# Reading side-chain substitutions at an antibody interface with a tRNA-binding domain

The target was the tRNA-binding domain of methionine--tRNA ligase from Methanothrix thermoacetophila.

Target sequence: QFKALDLRVGTVLEAERIKGSDKLLRLIVDIGEKRQIVAGIAKMYKPEELVGRQVVVVANLEPVKIFGVESRGMLLAADINGDAVLLKPDKEVPAGCGIR

Starting antibody Fv, with each chain numbered sequentially: VH: QVQLVQSGAEVKKPGASVKVSCKASGYIFILNVPHWVRQAPGQGLEWMGRIIIYLDLTKYAPRLQDRVTMTRDTSTSTVYMELSSLRSEDTAVYYCARGRLEYNSIAYWGQGTTVTVSS VL: DVVMTQSPLSLPVTLGQPASISCKSSQSLLDSNGITRLNWFQQRPGQSPRRLIYEASNLDSGVPDRFSGSGSGTDFTLKISRVEAEDVGVYYCMQNLDDVYTFGQGTRLEIK

Predicted starting complex, target first:
Amino acid sequence: QFKALDLRVGTVLEAERIKGSDKLLRLIVDIGEKRQIVAGIAKMYKPEELVGRQVVVVANLEPVKIFGVESRGMLLAADINGDAVLLKPDKEVPAGCGIR
Amino acid sequence: QVQLVQSGAEVKKPGASVKVSCKASGYIFILNVPHWVRQAPGQGLEWMGRIIIYLDLTKYAPRLQDRVTMTRDTSTSTVYMELSSLRSEDTAVYYCARGRLEYNSIAYWGQGTTVTVSS
Amino acid sequence: DVVMTQSPLSLPVTLGQPASISCKSSQSLLDSNGITRLNWFQQRPGQSPRRLIYEASNLDSGVPDRFSGSGSGTDFTLKISRVEAEDVGVYYCMQNLDDVYTFGQGTRLEIK
């Protein structure tokens, strides 16, 4: 099950709020290629603090459209009573690094 | 192994509500995008909606959106579909189906739950 | 909503002969990534539906290669090269282009 996931480290290149939602952000993430991802993290993170941050991405999900925005991945987070706290590498690594 | 196990058959009167459950196993639940599809006797398949588990975000068929609610419980790996203000035309088999992972929506289907609405 | 129209609605076929089912959509099913969002399902009598084809032409795992899908834009075809007794059932196309999915009305395949 776990080995079926394509997990990558990504670096956030762009982040912005999605019109029509107060909980969703649109991100462009470098995982060795650029990926558009919709993430439900606006409660815990403002767009400006995300640019340049490293994250962990599930990269092999089927795309979904959300408010007209295509999402091609999911960010991994620790769940603290419904609040999402993003996972990241302990040390900086090249974007697109795999996870084992 | 992927398994989608649905709750048992229900008989309801017009005007009531029904809540059908679908328990997922064999996958990481948070990554799923479950769909609900129903089929009236002798009729075709009707897509009802889906929920993106990790976003807790629903989308419903426009024809049903005033009466359908989909929810999830991550602690039990279970999704629910509730249909209110039942009518005789809501008599159908209700299927949950798994979306997302690998390449495709609606690849794995539950066994179906028969809901009968009669006076 | 995208309207999906199948033809024929009833398809009697002699064992061993080919079968062909048409599906037309009210708008193009080609997404912004160049992927055609058209699926085919089979429902045998008394069973849950089973996916046969995704992305218009890709055969799902475990589906016999006598099934094939083709088409683009708004016109799609499911073919069975040699119909077998186990192929009896109803076949549905479905579009997943956007966030509202819709099925065709179904084609009942029967052995005559």
């Amino acid at each position: 099950q776990f080995k079926a996931l394509d997990l990558r480290v990504g670096t956030v290149l762009e982040a912005e709020r999605i019109k029509g939602s107060d909980k969703l952000l649109r991100l462009i993430v470098d995982i060795g290629e650029k990926r558009q991802i919709v993430a439900g993290i606006a409660k815990m993170y403002k767009p400006e603090e995300l640019v340049g941050r490293q994250v962990v991405v599930v990269a092999n999900l089927e795309p979904v459209k959300i408010f007209g925005v295509e999402s091609r991945g999911m960010l991994l987070a620790a769940d603290i009573n419904g609040d999402a706290v993003l996972l990241k590498p302990d040390k900086e690594v090249p974007a697109g690094c795999g996870i084992r | 192994q992927v398994q989608l196990v649905q709750s048992g058959a229900e008989v309801k009167k017009p005007g009531a509500s029904v809540k059908v459950s679908c328990k997922a196993s064999g996958y990481i639940f948070i990554l799923n995008v479950p769909h609900w599809v129903r089929q009236a006797p002798g009729q075709g398949l009707e897509w009802m909606g889906r929920i993106i588990i990790y976003l807790d975000l629903t989308k419903y068929a426009p024809r049903l959106q005033d009466r359908v609610t989909m929810t999830r419980d991550t602690s039990t790996s279970t999704v629910y579909m509730e249909l209110s203000s039942l009518r005789s035309e809501d008599t159908a088999v209700y299927y949950c189906a798994r979306g997302r992972l690998e390449y495709n929506s609606i690849a794995y289907w539950g066994q179906g739950t028969t809901v009968t609405v009669s006076s | 909503d995208v309207v999906m129209t199948q033809s024929p609605l009833s398809l009697p076929v002699t064992l061993g002969q080919p079968a062909s089912i048409s599906c037309k959509s009210s708008q193009s099913l080609l997404d912004s990534n160049g992927i055609t969002r058209l699926n085919w399902f089979q429902q045998r009598p008394g069973q849950s539906p089973r996916r046969l084809i995704y992305e218009a032409s890709n055969l799902d795992s475990g589906v016999p290669d006598r099934f094939s899908g083709s088409g683009s834009g708004t016109d799609f075809t499911l073919k069975i090269s040699r119909v077998e007794a186990e192929d009896v059932g109803v076949y549905y196309c479905m579009q997943n282009l956007d966030d509202v999915y819709t099925f065709g009305q179904g084609t009942r395949l029967e052995i005559k």

All structures and outcomes described here were computed, and none was confirmed by experiment.

## CDR-H3 beside target Glu62 and Pro63

Round 1 made the heavy-chain substitution R100D, replacing an arginine that only grazed target Glu62. The variant ranked worse, and the starting design remained the incumbent, the design on which the next round was built. Asp100 had no lasting contact with the target. Exchanging a positive charge for a negative one near a glutamate may have been unfavorable, at least in this background.

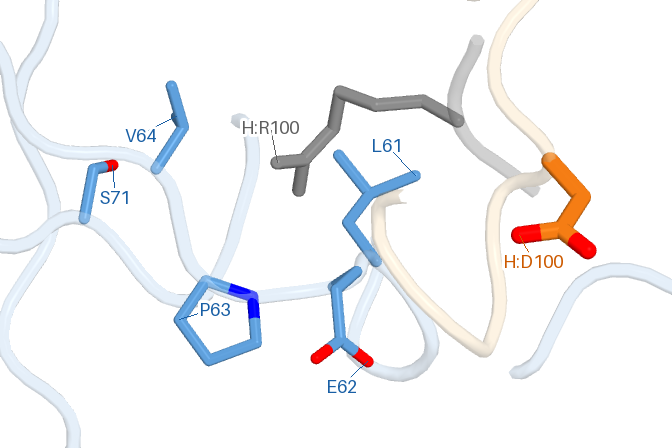
Heavy-chain R100D is shown near target Leu61, Glu62, Pro63 and Val64, with the old side chain in gray, the new one in orange and target residues in blue. Only one of the repeated predictions is pictured each time, with dashes for its possible hydrogen bonds; the discussion ignores those that don't recur across predictions.

Round 2 tried heavy-chain Y103I, at a tyrosine that also lay at the edge of target Glu62. Predicted affinity increased, and the variant became the incumbent. Ile103 only brushed target Glu62 and Pro63, but neighboring heavy-chain Asn104 gained a hydrogen bond to the backbone of target Pro63. The benefit was probably indirect, with the smaller, branched side chain letting the loop settle differently.

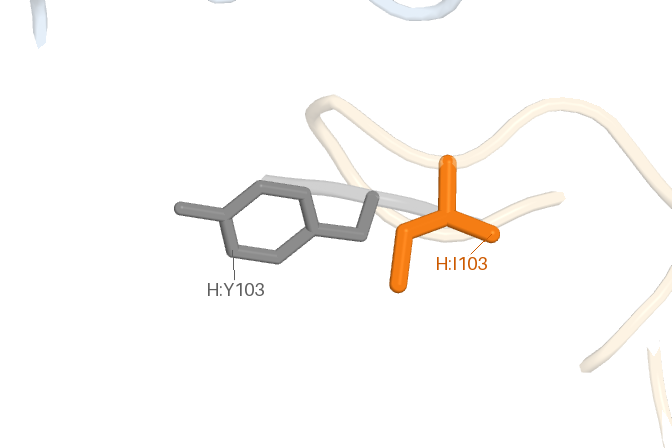
Heavy-chain Y103I is shown with no target residue near enough to be drawn.

## CDR-H1 and CDR-H2 on the hydrophobic surface

In the new incumbent, heavy-chain Leu31 rested against target Leu61 and Met74. Round 3 enlarged it with L31W. The predicted effect was negative, so leucine stayed. Trp31 kept those contacts and also reached target Leu5 and Val58, so the contacts alone did not explain the result. A rigid indole ring may touch more of a surface while fitting it less comfortably.

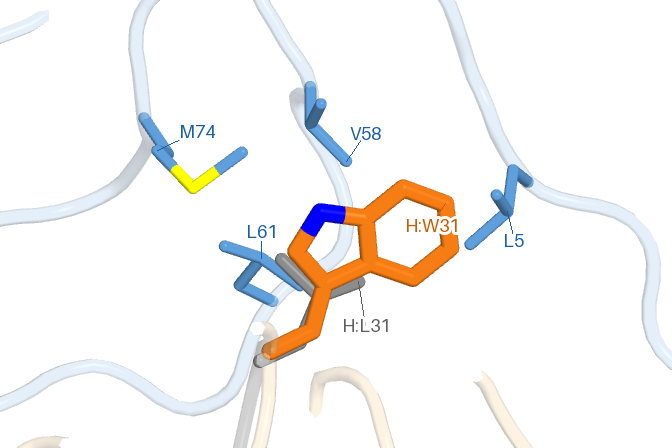
Heavy-chain L31W is shown among target Leu5, Val58, Leu61 and Met74.

Round 4 introduced heavy-chain I52W, where isoleucine lay against target Val64 and Ile66. This was predicted to destabilize the complex severely and was discarded. Trp52 retained only target Ile66, and the antibody shifted on its target. Heavy-chain Asp56 and Leu57 found new partners, but heavy-chain Leu31 left target Leu61, heavy-chain Val33 left target Val64, and heavy-chain Arg50 lost its hydrogen bond to the target Lys65 backbone. The site apparently had no room for so large a ring.

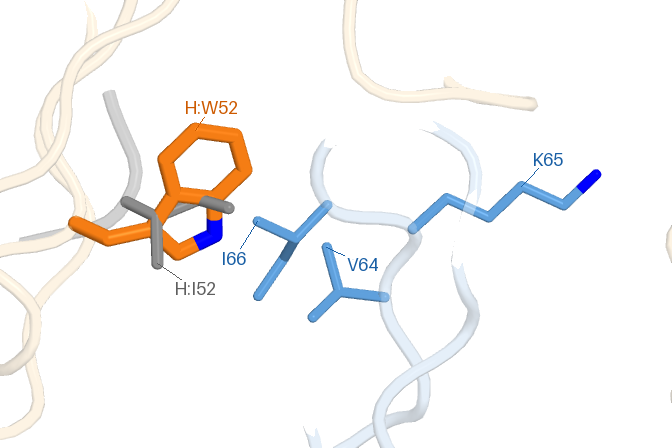
Heavy-chain I52W is shown beside target Val64, Lys65 and Ile66.

Round 5 returned to heavy-chain Leu31, still against target Leu61 and Met74, with L31M. The ranking was essentially unchanged, and the incumbent stood. Met31 touched target Leu5, Val58, Asn60 and Leu61, while a backbone hydrogen bond from heavy-chain Glu102 moved from target Asn60 to Leu61. Flexible methionine seemed easier to accommodate than tryptophan, though its wider reach brought no advantage.

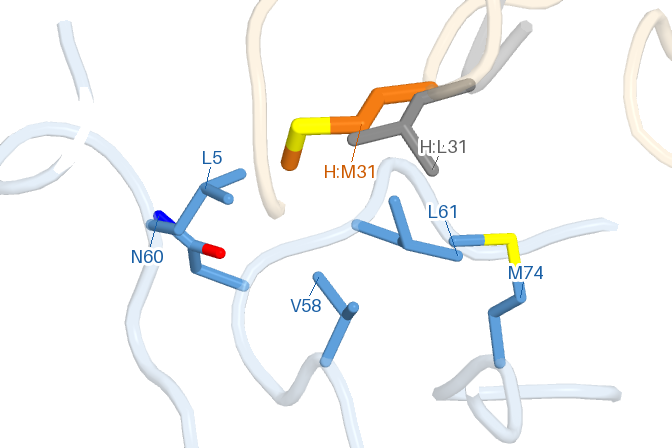
Heavy-chain L31M is shown with target Leu5, Val58, Asn60, Leu61 and Met74.

## Both chains along target residues 60 to 74

Round 6 combined heavy-chain Y54H+R100D with light-chain D99E. Beforehand, heavy-chain Tyr54 leaned on target Leu61 and Met74, heavy-chain Arg100 grazed target Glu62, and light-chain Asp99 just reached target Lys65 and Phe67. The combination was predicted to bind more tightly, and all three substitutions were carried forward.

Heavy-chain His54 preserved the tyrosine's contacts, and heavy-chain Asp100 stayed peripheral. Light-chain Glu99 settled against target Ile66 and hydrogen-bonded to the target Phe67 backbone, plausibly thanks to its extra methylene. Heavy-chain Leu31 gained a backbone-to-backbone hydrogen bond with target Glu62, while some contacts elsewhere disappeared. No single substitution could be credited. R100D had ranked worse alone, so it may have been either outweighed by the others or better suited to its new surroundings.

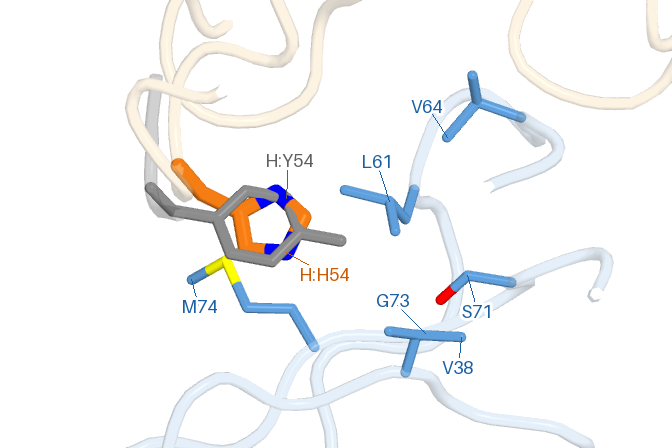
Heavy-chain Y54H is shown with nearby target residues including Val38, Leu61, Val64 and Met74.

Round 7 reversed a charge with heavy-chain E102K, at a residue whose backbone hydrogen-bonded to target Arg72. Predicted affinity hardly moved, and glutamate was retained. Lys102 made the same bond, which probably explained the indifference: a main-chain contact can survive a very different side chain.

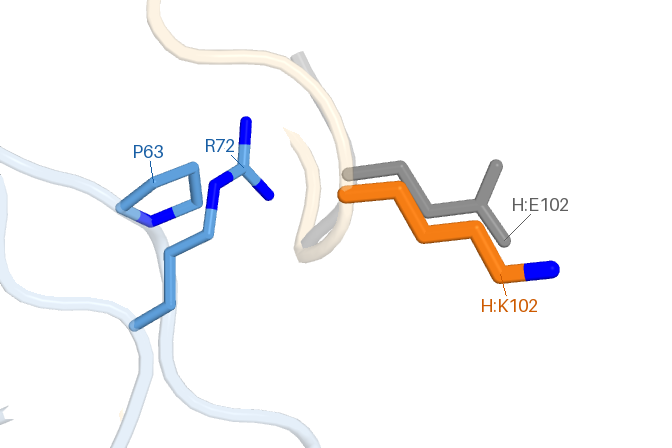
Heavy-chain E102K is shown near target Pro63 and Arg72.

Heavy-chain Asn32 had only a glancing contact with target Glu62 when round 8 applied N32H. The substitution was predicted to stabilize the complex and joined the incumbent. His32 both pressed against target Glu62 and hydrogen-bonded to it. An imidazole offers a flat face and a hydrogen-bond donor together, which apparently outweighed losses that included the salt bridge from heavy-chain Arg98 to the same glutamate.

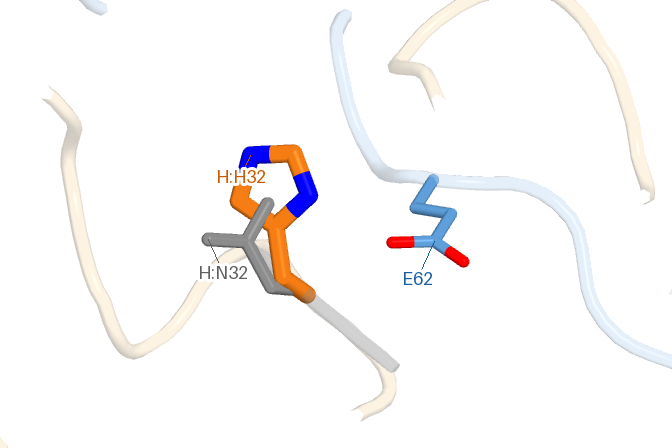
Heavy-chain N32H is shown next to target Glu62.

Round 9 paired heavy-chain D100W with light-chain D98T. Both aspartates were marginal, the first skimming target Glu62 and Pro63 and the second target Lys65 and Gly68. The pair ranked far worse and was dropped. Heavy-chain Trp100 made only faint contacts, and light-chain Thr98 made none that persisted. The antibody changed position, and heavy-chain Leu31 and His32 lost their hydrogen bonds to target Glu62. Tryptophan's bulk could have caused the movement, but its effect was not separated from that of the threonine.

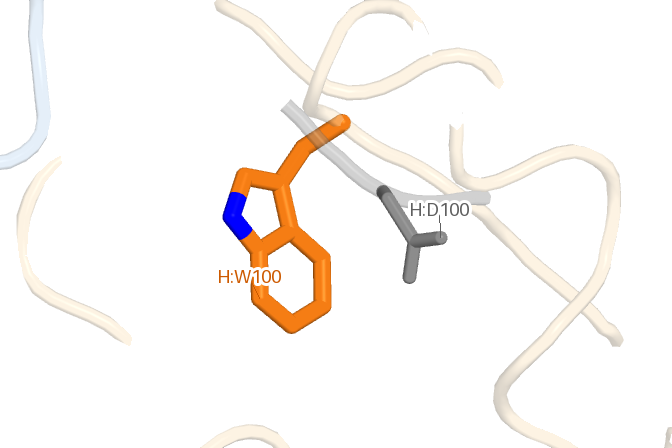
Heavy-chain D100W is shown with the old binder superimposed on the new pose and no target residue close enough to be drawn.

Round 10 tested light-chain L59R, at a CDR-L2 leucine with no consistent target contact. The predicted effect was neutral, and the substitution was not kept. Arg59 did not engage the target either, and presumably lay too far away for its charge to matter.

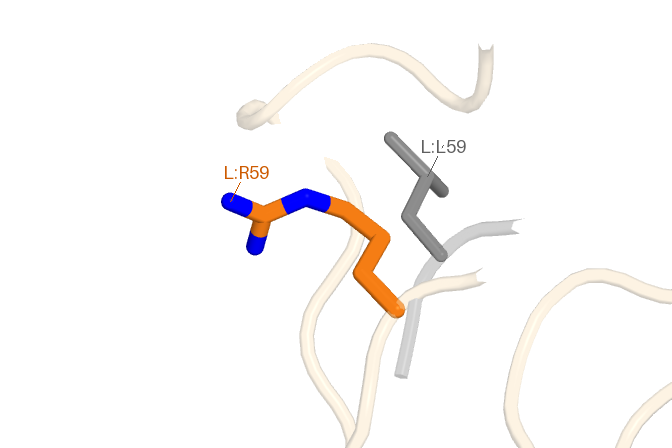
Light-chain L59R is shown with no target residue within drawing distance.

## The loops around target Glu62 and Lys65

Round 11 made heavy-chain L101D+N104E. In the incumbent, heavy-chain Leu101 lay along target Asn60, Leu61 and Glu62, and heavy-chain Asn104 rested on target Pro63. The variant ranked better and took over as incumbent. Asp101 touched the target only lightly, whereas Glu104 packed against target Val64, hydrogen-bonded to the backbone of target Lys65 and formed a salt bridge with its side chain. Light-chain Asp31 lost its own salt bridge to that lysine. Glutamate's length and charge looked well matched to this site, although the two substitutions were never tested separately.

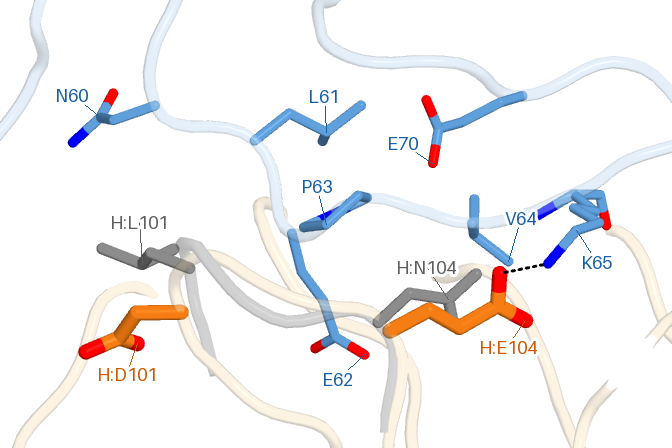
Heavy-chain L101D+N104E is shown along target Asn60 through Lys65, together with target Glu70.

Round 12 brought heavy-chain Y27G+D100E. The tyrosine had no persistent target contact, and the aspartate merely brushed target Glu62. Predicted affinity decreased sharply, leaving the incumbent in place. Gly27 made no stable contact and Glu100 stayed marginal. Despite some gains elsewhere, heavy-chain His32 lost its hold on target Glu62, and heavy-chain His54 came away from target Leu61. Glycine may have removed internal support for CDR-H1, or the longer acid may have disturbed the arrangement around target Glu62.

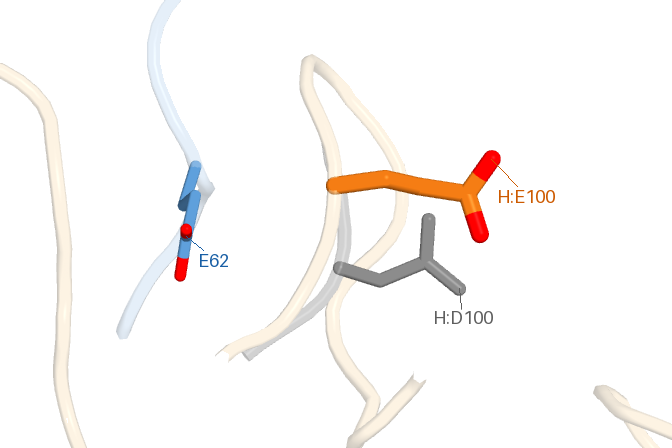
Heavy-chain D100E is shown near target Glu62.

Round 13 tried heavy-chain L31S+D101I. At this stage heavy-chain Leu31 touched target Leu5 and shared a backbone hydrogen bond with target Glu62, while heavy-chain Asp101 skimmed target Leu61 through Pro63. The variant was predicted to bind much more weakly and was set aside. Ser31 kept the backbone bond but touched target Leu61 instead of Leu5, and Ile101 packed against target Asn60 and Leu61. Heavy-chain His54 lost target Leu61, and heavy-chain Glu104 lost its bond to the target Lys65 backbone. Serine probably covered the hydrophobic surface poorly, though isoleucine could also have displaced CDR-H3.

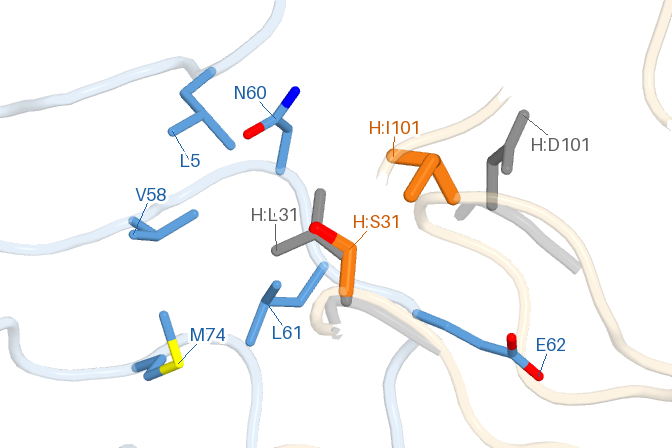
Heavy-chain L31S+D101I is shown with target Leu5, Val58, Asn60, Leu61, Glu62 and Met74.

Round 14 joined heavy-chain G99Y to light-chain R37W. The glycine scarcely met target Glu62, and the arginine formed a salt bridge with target Glu70 while sitting near the like charge of target Lys65. The predicted effect was strongly negative, and neither substitution was retained. Heavy-chain Tyr99 lay against target Glu62, but light-chain Trp37 only grazed target Lys65, and the bridge to target Glu70 was gone. Heavy-chain Glu104 also abandoned target Val64 and Lys65 for target Arg72. Any relief from charge repulsion seemed small beside these losses.

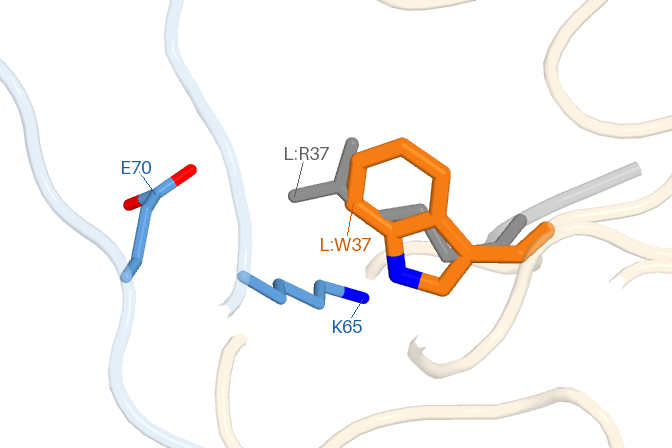
Light-chain R37W is shown with target Lys65 and Glu70.

Round 15 introduced heavy-chain V33R+D100N+E102T. The valine had packed against target Glu62 and Val64, with its backbone hydrogen-bonded to the former. The aspartate had brushed target Glu62, and the glutamate's backbone had bonded to target Arg72. This combination ranked far worse, so the incumbent stayed.

Arg33 preserved the valine's contacts, adding a salt bridge to target Glu62 and hydrogen bonds to the target backbone. Asn100 remained peripheral, Thr102 lost the bond to target Arg72, and heavy-chain Glu104 lost its salt bridge to target Lys65. Those losses, or the cost of stripping water from an arginine, may have exceeded the gains, but the cause was not isolated.

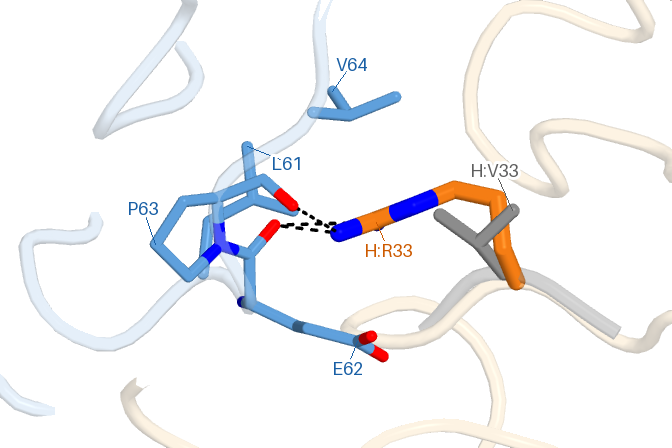
Heavy-chain V33R is shown beside target Leu61, Glu62, Pro63 and Val64.

## The interface as a whole

The best design was the incumbent established in round 11, carrying heavy-chain N32H+Y54H+R100D+L101D+Y103I+N104E and light-chain D99E. It ranked far better than the start, and its interface was predicted with confidence.

Final sequences: VH: QVQLVQSGAEVKKPGASVKVSCKASGYIFILHVPHWVRQAPGQGLEWMGRIIIHLDLTKYAPRLQDRVTMTRDTSTSTVYMELSSLRSEDTAVYYCARGDDEIESIAYWGQGTTVTVSS VL: DVVMTQSPLSLPVTLGQPASISCKSSQSLLDSNGITRLNWFQQRPGQSPRRLIYEASNLDSGVPDRFSGSGSGTDFTLKISRVEAEDVGVYYCMQNLDEVYTFGQGTRLEIK

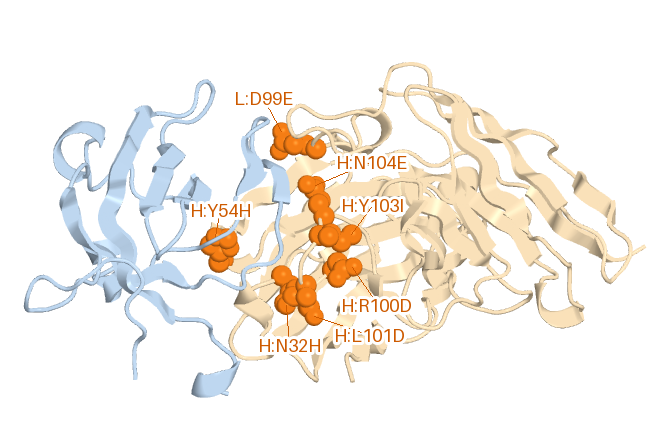
The whole final complex is shown with the target in pale blue, the binder in pale orange and the side chains that differ from the start as orange spheres.

On the target's hydrophobic surface, the predictions favored moderately sized aliphatic side chains: heavy-chain Ile28 and Leu31 by target Leu5, heavy-chain Val33 on target Val64, and heavy-chain Ile52 across target Val64 and Ile66. Methionine was tolerated at heavy-chain position 31, and either tyrosine or histidine at heavy-chain position 54 covered target Leu61 and Met74.

The favored polar contacts centered on target Glu62 and Lys65. Heavy-chain His32, supported by a single substitution, held target Glu62 with help from the neighboring CDR-H1 backbone. Glutamates at heavy-chain position 104 and light-chain position 99 reached target Lys65 and the target Phe67 backbone respectively, though each arrived with other substitutions. Light-chain Arg37 supplied a positive partner for target Glu70.

The predictions argued against tryptophan at heavy-chain position 31 and especially at 52, and against combinations that broke the heavy-chain His32 bond to target Glu62 or loosened heavy-chain Glu104 from target Lys65. They favored keeping these fitted contacts intact over adding new ones at their expense.